# Reading a minibinder interface on YmgD, mutation by mutation

The target is YmgD, a protein from Rhodobacterales. Its site is mostly helical, mixing nonpolar side chains with charged ones, and a 73-residue minibinder meets it mainly through the binder's second and third helices.

Target sequence: MLRYFSKYVVATACLFTLGGIAQADEAMDKIITTAQPFMHHSCGSVIASYGDDEAQVAEIVRLMAMVSLYNRQIDILAELPEEQDRDGLKDEFIEELEDACDDDPGMLLAGAVDLAVKETMEAFD

Starting binder: QSAEEAKKKIEKGERLLRELEEYASPEVIRFARFLFGFMKVLGPDSKLADLILEILEEMLKRSKEEKKKEEEQ

In silico complex, binder last:
Amino acid sequence: MLRYFSKYVVATACLFTLGGIAQADEAMDKIITTAQPFMHHSCGSVIASYGDDEAQVAEIVRLMAMVSLYNRQIDILAELPEEQDRDGLKDEFIEELEDACDDDPGMLLAGAVDLAVKETMEAFD
Amino acid sequence: QSAEEAKKKIEKGERLLRELEEYASPEVIRFARFLFGFMKVLGPDSKLADLILEILEEMLKRSKEEKKKEEEQ
């Protein structure tokens, strides 16, 4: 009997605390949905499809980088709070991404972006 | 031109964060800071920055509505 009441109490408490978590999850789902049409691309195929539109390629990469940072629980301003500590961060990311894609143009672009995020944040640690 | 637009978007994001800190739950504030940090560092003049600011505005609107409902109870 007590185990059944404990289950109901836990379930009720979880429902009351889900409001803020649900709002953040819904907002992140909007970003993931925006990225979804591009998730099948390799480094090579994104250039084949969008290479004449540098701004579009940059936006695709930014979307993938934001998903990568979220999945890794990296908050850039929390990790690198001083502006001078962030000097060259974007340039390092681009270099790491180009290195990953040059090494294997057939890899998924989202995977290359995730590797570049990891290596960039480790270099600036 | 582009630098001026980036500055305006960063300033807007900062204002939205300050308001969110007053109204929103800790989970919402943490996520909003993540979004703002990404926008500020990697793309303040991008189309993604516009999406991020839109999301921050909606989060603020919902947080104000939730706080208003709590006060009415």
């Amino acid at each position: 009997m007590l185990r059944y009441f404990s289950k109901y109490v836990v379930a009720t408490a979880c429902l009351f605390t889900l409001g803020g978590i649900a709002q953040a999850d819904e907002a992140m789902d909007k970003i993931i949905t925006t990225a979804q049409p591009f998730m099948h691309h390799s480094c090579g195929s994104v250039i084949a499809s969008y290479g004449d539109d540098e701004a579009q390629v940059a936006e695709i990469v930014r979307l993938m980088a934001m998903v990568s940072l979220y999945n890794r629980q990296i908050d850039i301003l929390a990790e690198l709070p001083e502006e001078q500590d962030r000097d060259g961060l974007k340039d390092e990311f681009i270099e790491e991404l180009e290195d990953a894609c040059d090494d294997d143009p057939g890899m998924l672009l989202a995977g290359a972006v995730d590797l570049a995020v990891k290596e960039t944040m480790e270099a600036f640690d | 031109q582009s630098a001026e637009e980036a500055k305006k978007k960063i300033e807007k994001g900062e204002r939205l964060l300050r308001e969110l800190e007053e109204y929103a739950s800790p989970e919402v504030i943490r996520f909003a800071r993540f979004l703002f940090g990404f926008m500020k560092v990697l793309g303040p003049d991008s189309k993604l920055a516009d999406l991020i600011l839109e999301i921050l505005e909606e989060m603020l609107k919902r947080s104000k509505e939730e706080k208003k409902k709590e006060e009415e109870q």

All structures and effects on binding here come from computational prediction, not from lab measurement. Each trial mutates the running best, initially the starting binder, and is compared with it. Mutations always refer to the binder.

## Trial 1: F38V+K40D+R62Y

What do a smaller side chain and two charge changes do?

Prediction: The set is neutral. V38 keeps only M66 from the target patch that F38 covers, and Y62 gives up the salt bridge to target E26. D40 removes a positive charge near target R86, which may offset those losses.

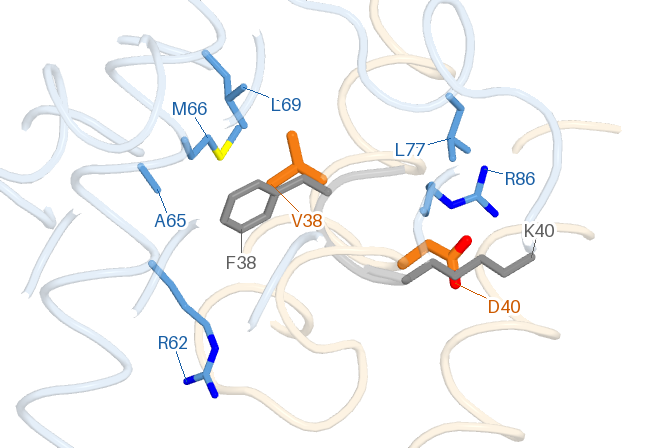
F38V and K40D near target R62, M66, L69 and R86, with old side chains gray, new ones orange and target residues blue. The close-ups each come from a single predicted structure, whose polar contacts are dashed; the text counts only contacts that most of the models share.

## Trial 2: L35I+E58D+R62M

How do two conservative swaps fare alongside an arginine's removal?

Prediction: The design ranks worse. M62 still touches target Q23 but cannot pair with E26, while D58 gains a salt bridge to target K30. I35 stays marginal, like the leucine. Trial 1 tolerates losing the E26 bridge, so the cause is unclear.

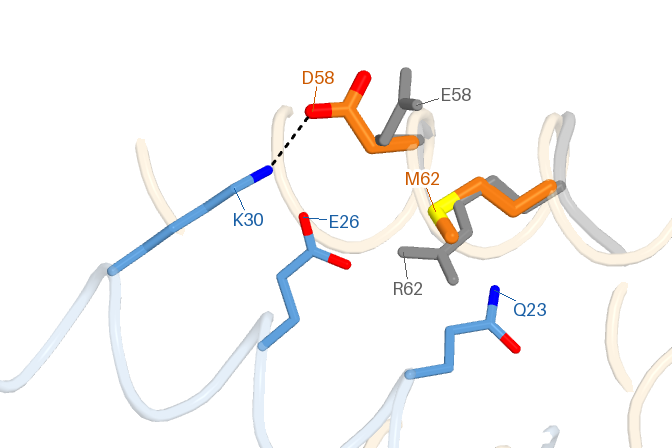
R62M and E58D beside target Q23, E26 and K30.

## Trial 3: F31M+L42F+L51K

What if helix 2 trades one ring for another and helix 3 gains a lysine?

Prediction: The modelled interaction gets stronger, making this the running best. M31 keeps target A24, M28 and Y70, releasing A27. F42 retains target I76 and reaches L89 and F93, though it loses a backbone hydrogen bond to target R62. K51 lies along target K30 and now I31. The added nonpolar burial plausibly helps, but no mutation is tested alone.

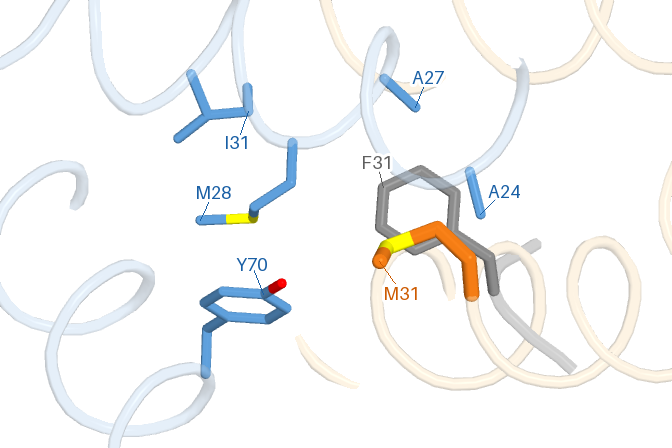
F31M among target A24, A27, M28 and Y70.

## Trial 4: M31I+M59T+E70G

How do branched side chains and a glycine fare?

Prediction: They are deleterious together. Isoleucine at binder position 31 loses target M28, perhaps lacking methionine's reach. T59 keeps the backbone hydrogen bond to target Q23 but leaves A27, and G70 drops a faint contact with target F16.

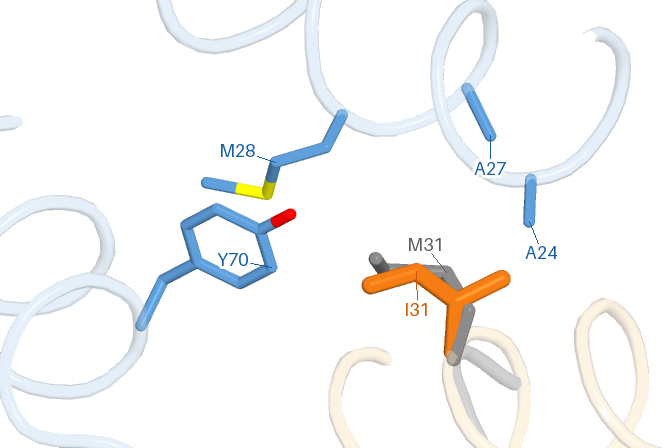
M31I beside target A24, M28 and Y70.

## Trial 5: F34Y+I52V+I55V

What comes of adding a hydroxyl and trimming two isoleucines?

Prediction: The design ranks far worse. Y34 keeps target M66, L69 and Y70 and adds hydrogen bonding to the target backbone. However, V52 only grazes target M66 and V55 loses target I31. Thinner packing and the cost of burying a hydroxyl could both contribute.

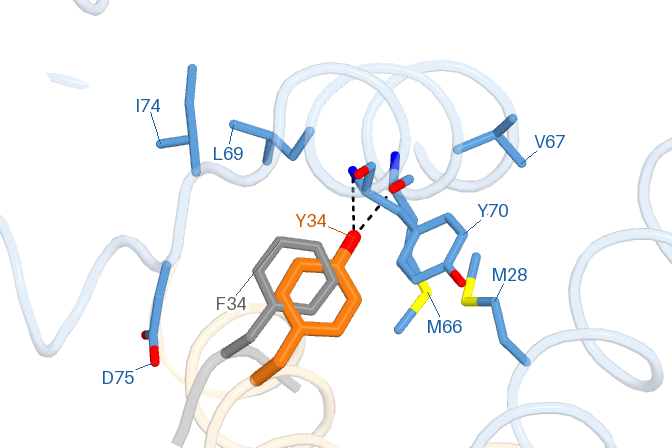
F34Y against target M66, L69 and Y70.

## Trial 6: E27A+F34M+K51E

What about methionine at 34, with two charge changes?

Prediction: The ranking is about unchanged. M34 keeps target M66 and exchanges L69 and Y70 for Q73 and I74, suggesting that a flexible nonpolar chain can substitute for the ring. A27 loses target G20, and E51 retains only a glancing contact with target K30.

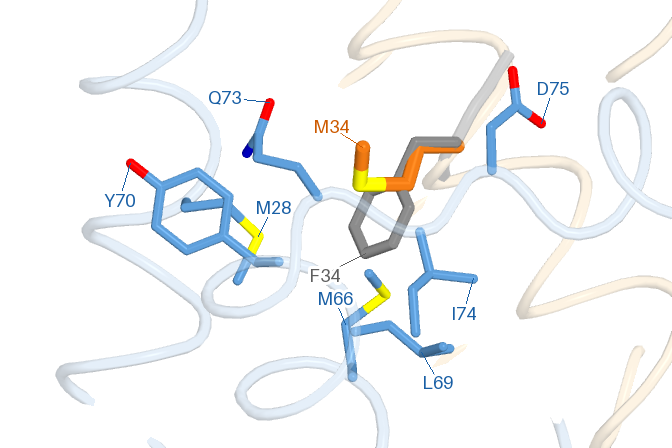
F34M among target M66, L69, Y70, Q73 and I74.

## Trial 7: S25M+F38M

How does methionine do in a loop and in helix 2?

Prediction: The modelled interaction gets weaker. M25 adds target G20 to the serine's contact with F16. M38 keeps target M66 and L69 but swaps R62 and A65 for I76, while binder F42 loses I76 and L89. That rearrangement may be the cost.

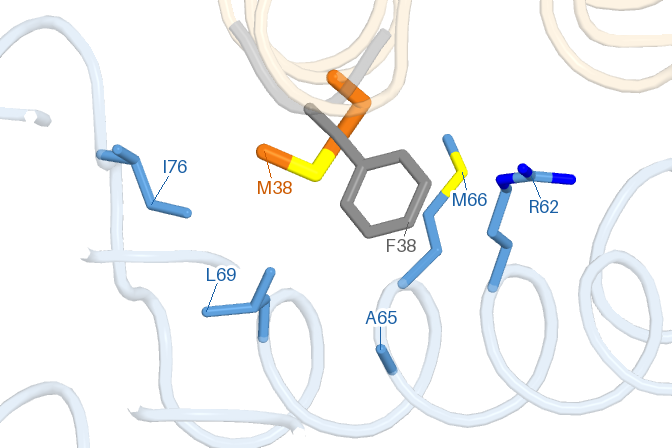
F38M near target R62, A65, M66, L69 and I76.

## Trial 8: F34Y+K47L

What does tyrosine at 34 do with a different partner?

Prediction: The pair is strongly deleterious. Y34 holds only target Y70, losing M66 and L69. L47 moves closer to target E59 and makes a backbone hydrogen bond, but has no charge to complement it. Both designs with Y34 fall sharply, casting suspicion on the hydroxyl.

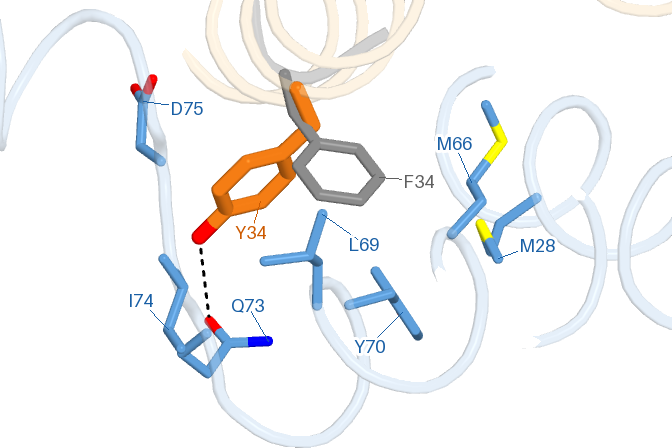
F34Y near target M66, L69 and Y70.

## Trial 9: F38Y+S46A

What if a hydroxyl is added at 38 and removed at 46?

Prediction: This ranks worse. Y38 keeps target A65, M66 and L69 and hydrogen-bonds to the backbone of target R62, whose contact with the binder loop survives in A46. Binder F42 shifts from target F93 to K90, possibly a poorer partner for a ring.

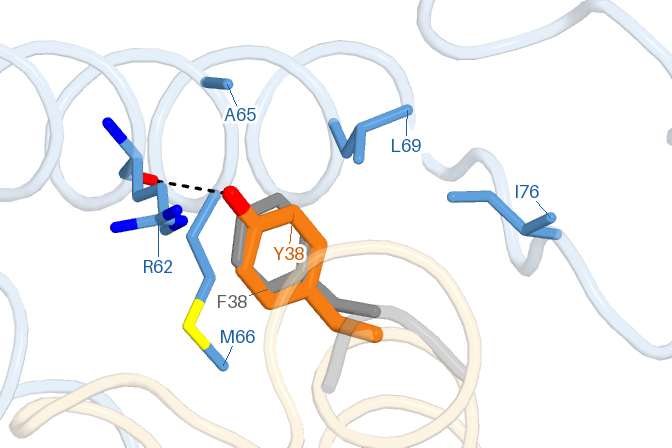
F38Y beside target R62, A65, M66 and L69.

## Trial 10: S25Y+G37I+I55F

What do three larger side chains bring?

Prediction: The net effect is neutral. Y25 adds target G20, and F55 covers the same target A27, K30 and I31 as isoleucine. I37 reaches target I76, L77 and R86, but binder F36 loses L77, and V41 and F42 lose I76. Contacts seem largely redistributed.

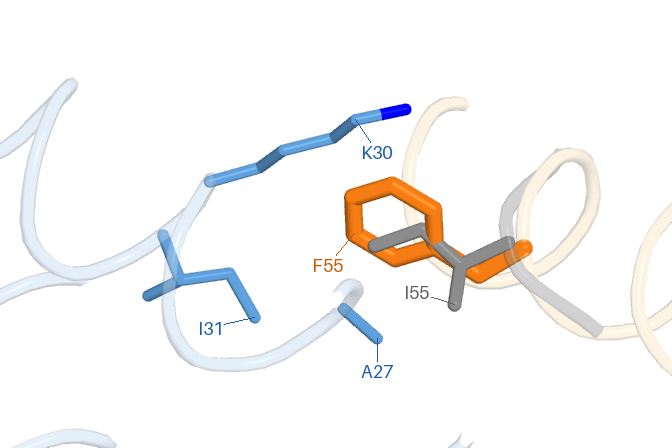
I55F against target A27, K30 and I31.

## Trial 11: E27Q+F38L+R62A

How does leucine at 38 fare with two charges removed?

Prediction: The modelled interaction gets much weaker. L38 keeps only target M66, A62 loses the bridge to target E26, and Q27 loosens from target G20 and I21. Trial 1 tolerates similar losses at 38 and 62, so these contacts don't fully explain the drop.

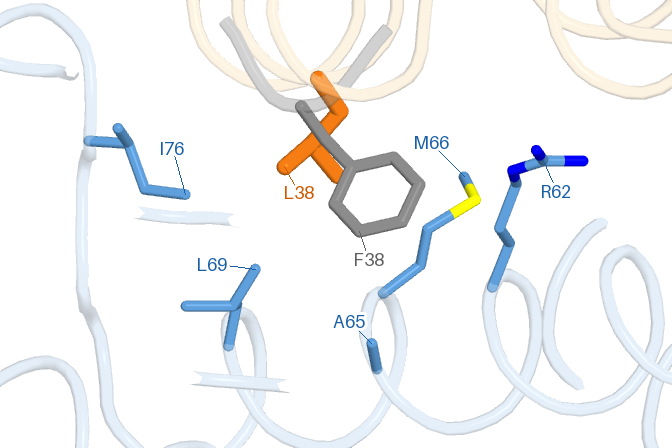
F38L near target R62, A65, M66 and L69.

## Trial 12: S25A+F36Y+R62K

What follows from three modest substitutions?

Prediction: The design ranks about level. K62 preserves arginine's contact with target Q23 and its bridge to E26, as suits another long, positive side chain. Y36 still rests on target L77, while A25 lets go of target F16.

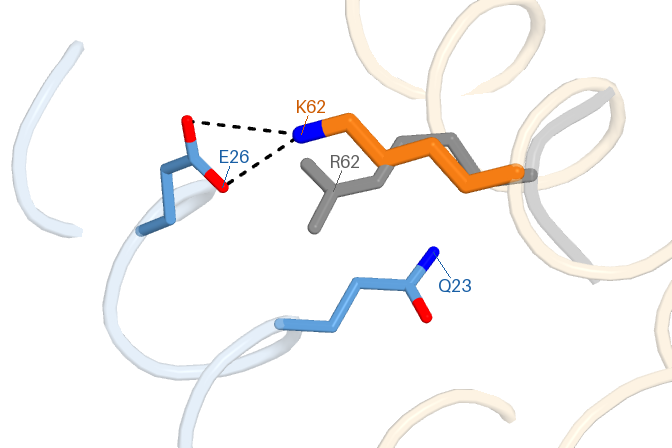
R62K beside target Q23 and E26.

## Trial 13: R33G+L35F

What happens when helix 2 loses an arginine and gains a ring?

Prediction: The pair is beneficial and becomes the running best. Where L35 touches only target M66, F35 also reaches A27, M28 and I31, bridging two target helices. Position 33 merely brushes target D75 before and after. Filling this nonpolar space is the likelier explanation, though neither mutation is isolated.

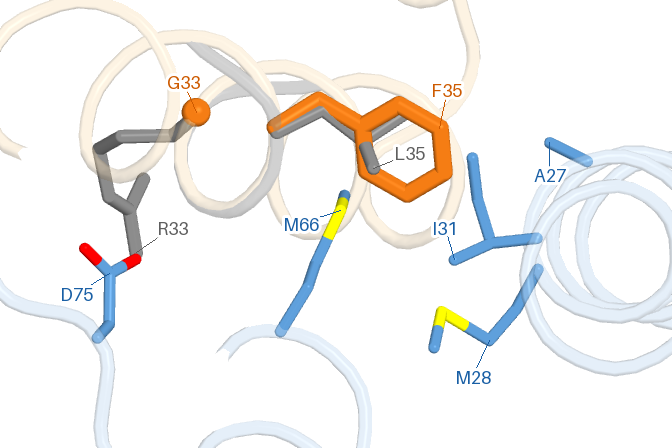
L35F and R33G with target A27, M28, I31, M66 and D75.

## Trial 14: F42E+G43M

What about an acid ending helix 2, followed by methionine?

Prediction: The design ranks far worse. E42 makes a backbone hydrogen bond with target K90 but abandons I76, L89 and F93, a greasy cluster that probably disfavors a charge. M43 gains contact with target R62, at the expense of a flexible loop glycine.

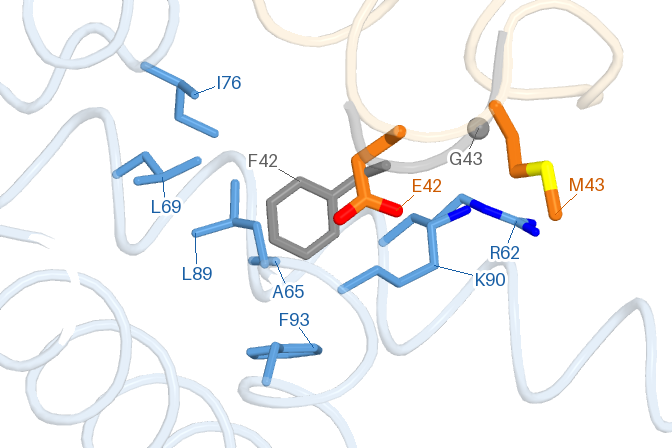
F42E and G43M near target R62, I76, L89, K90 and F93.

## Trial 15: V28I+K47E+R62M

How does a larger residue at 28 combine with fewer positive charges?

Prediction: The modelled interaction weakens. I28 adds target A24 to G20 and Q23. E47, however, puts a negative charge beside target E59, and M62 loses the bridge to target E26. Poorer charge matching is a reasonable guess.

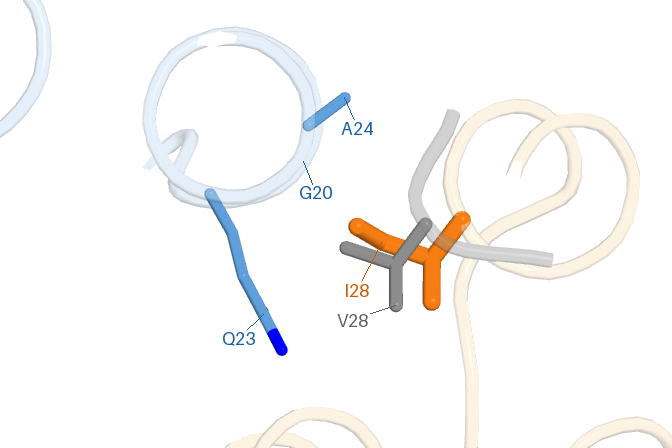
V28I beside target G20, Q23 and A24.

## Trial 16: F35E+E58D

What do glutamate at 35 and a shorter acid at 58 do?

Prediction: They are strongly deleterious, and the binder has no reliable placement, so new contacts can't be read. E58 is only peripheral, whereas F35 sits among target A27, M28, I31 and M66. A charge in that nonpolar space is the likelier problem.

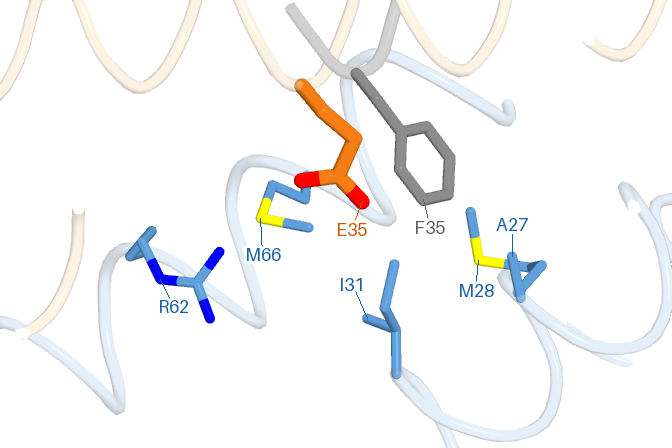
F35E with target A27, M28, I31 and M66.

## Trial 17: F35W+L48E+M59F

How do two bulkier side chains and an acid fare?

Prediction: This ranks far worse, with the binding geometry left uncertain. Tryptophan may overfill F35's space, and E48 replaces a leucine touching target R62 and L63, close to acidic E59. F59 changes the residue bonded to target Q23. Any could contribute.

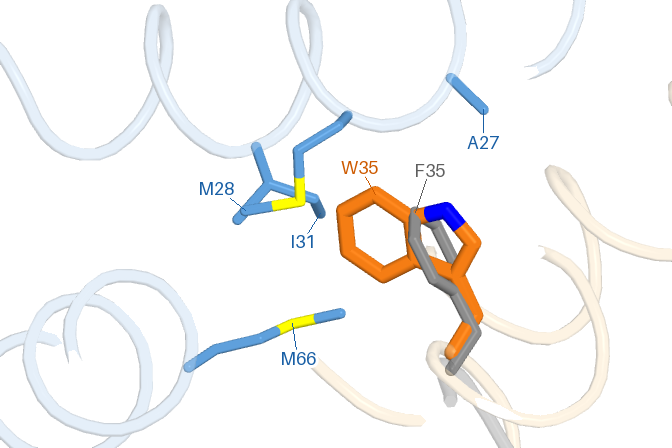
F35W, overlaid on the earlier design's pose, with target A27, M28, I31 and M66.

## Trial 18: G33R+K47L+L48A

What if arginine returns while the start of helix 3 changes?

Prediction: The modelled interaction is much weaker. R33 only skims target D75 and L77. Positions 47 and 48 keep their backbone hydrogen bonds to target E59, but L47 lacks the complementary charge and A48 no longer reaches target L63. The side chains apparently matter too.

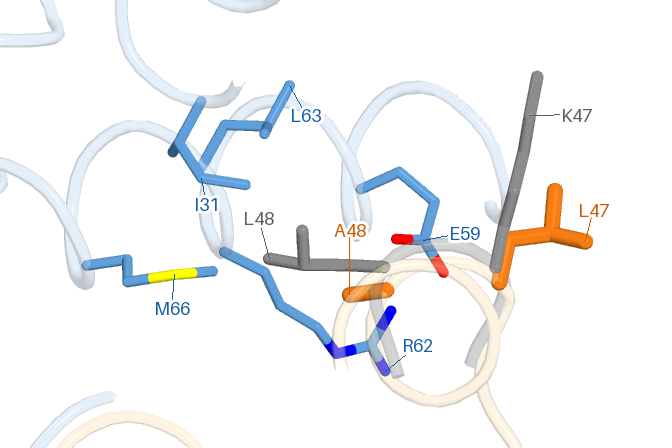
L48A and K47L near target E59, R62 and L63.

## Trial 19: E27L+K51P+I55N

What do leucine in helix 2 and proline and asparagine in helix 3 do?

Prediction: The combination is strongly deleterious. L27 keeps target I21 but loses G20. P51 leaves target K30 and I31 and may distort its helix. N55 hydrogen-bonds to the backbone of target A27 but also loses K30 and I31, uncovering nonpolar surface.

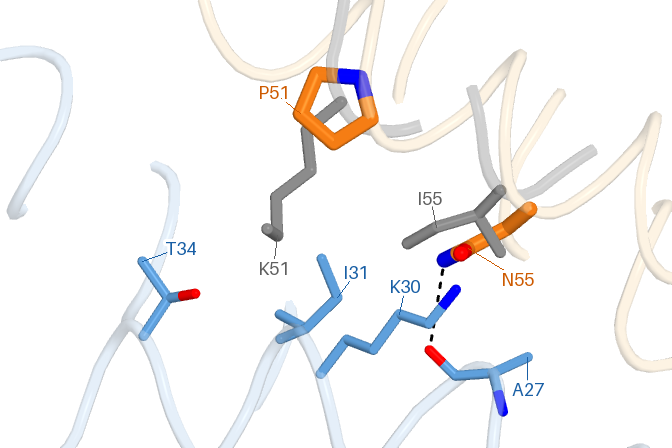
I55N and K51P near target A27, K30 and I31.

## The final design

The overall best comes from trial 13 and carries F31M+R33G+L35F+L42F+L51K. It ranks far better than the start, with a confidently predicted interface.

Final binder: QSAEEAKKKIEKGERLLRELEEYASPEVIRMAGFFFGFMKVFGPDSKLADKILEILEEMLKRSKEEKKKEEEQ

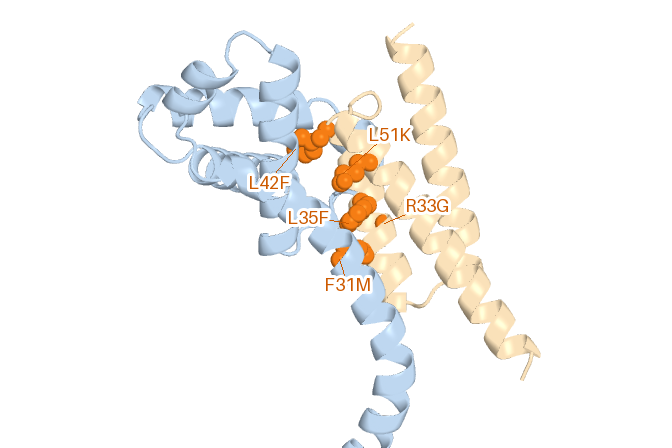
The final complex, with the target pale blue, the binder pale orange and side chains that differ from the start as orange spheres.

## What this target wants from a binder

The predictions favor a nonpolar face on binder helix 2. Phenylalanine at 35 spans target A27, M28, I31 and M66, and another at 42 meets target I76, L89 and F93. Methionine suits 31, against target M28 and Y70. F34 and F38 cover target M66 and L69, although designs with methionine at 34 or valine at 38 hold level.

On binder helix 3, they favor leucine at 48, isoleucine at 52, and isoleucine or phenylalanine at 55. At the edges, lysine at 47 complements target E59, and arginine or lysine at 62 pairs with target E26, though that bridge is sometimes dispensable.

The predictions disfavor designs with acids at 35, 42, 47 or 48, tyrosine at 34 or 38, tryptophan at 35, proline at 51, or smaller side chains at 48, 52 and 55. Every mutation is tested in company, so these preferences are inferences. Overall, broad nonpolar contact fares better than new hydrogen bonds gained at its expense.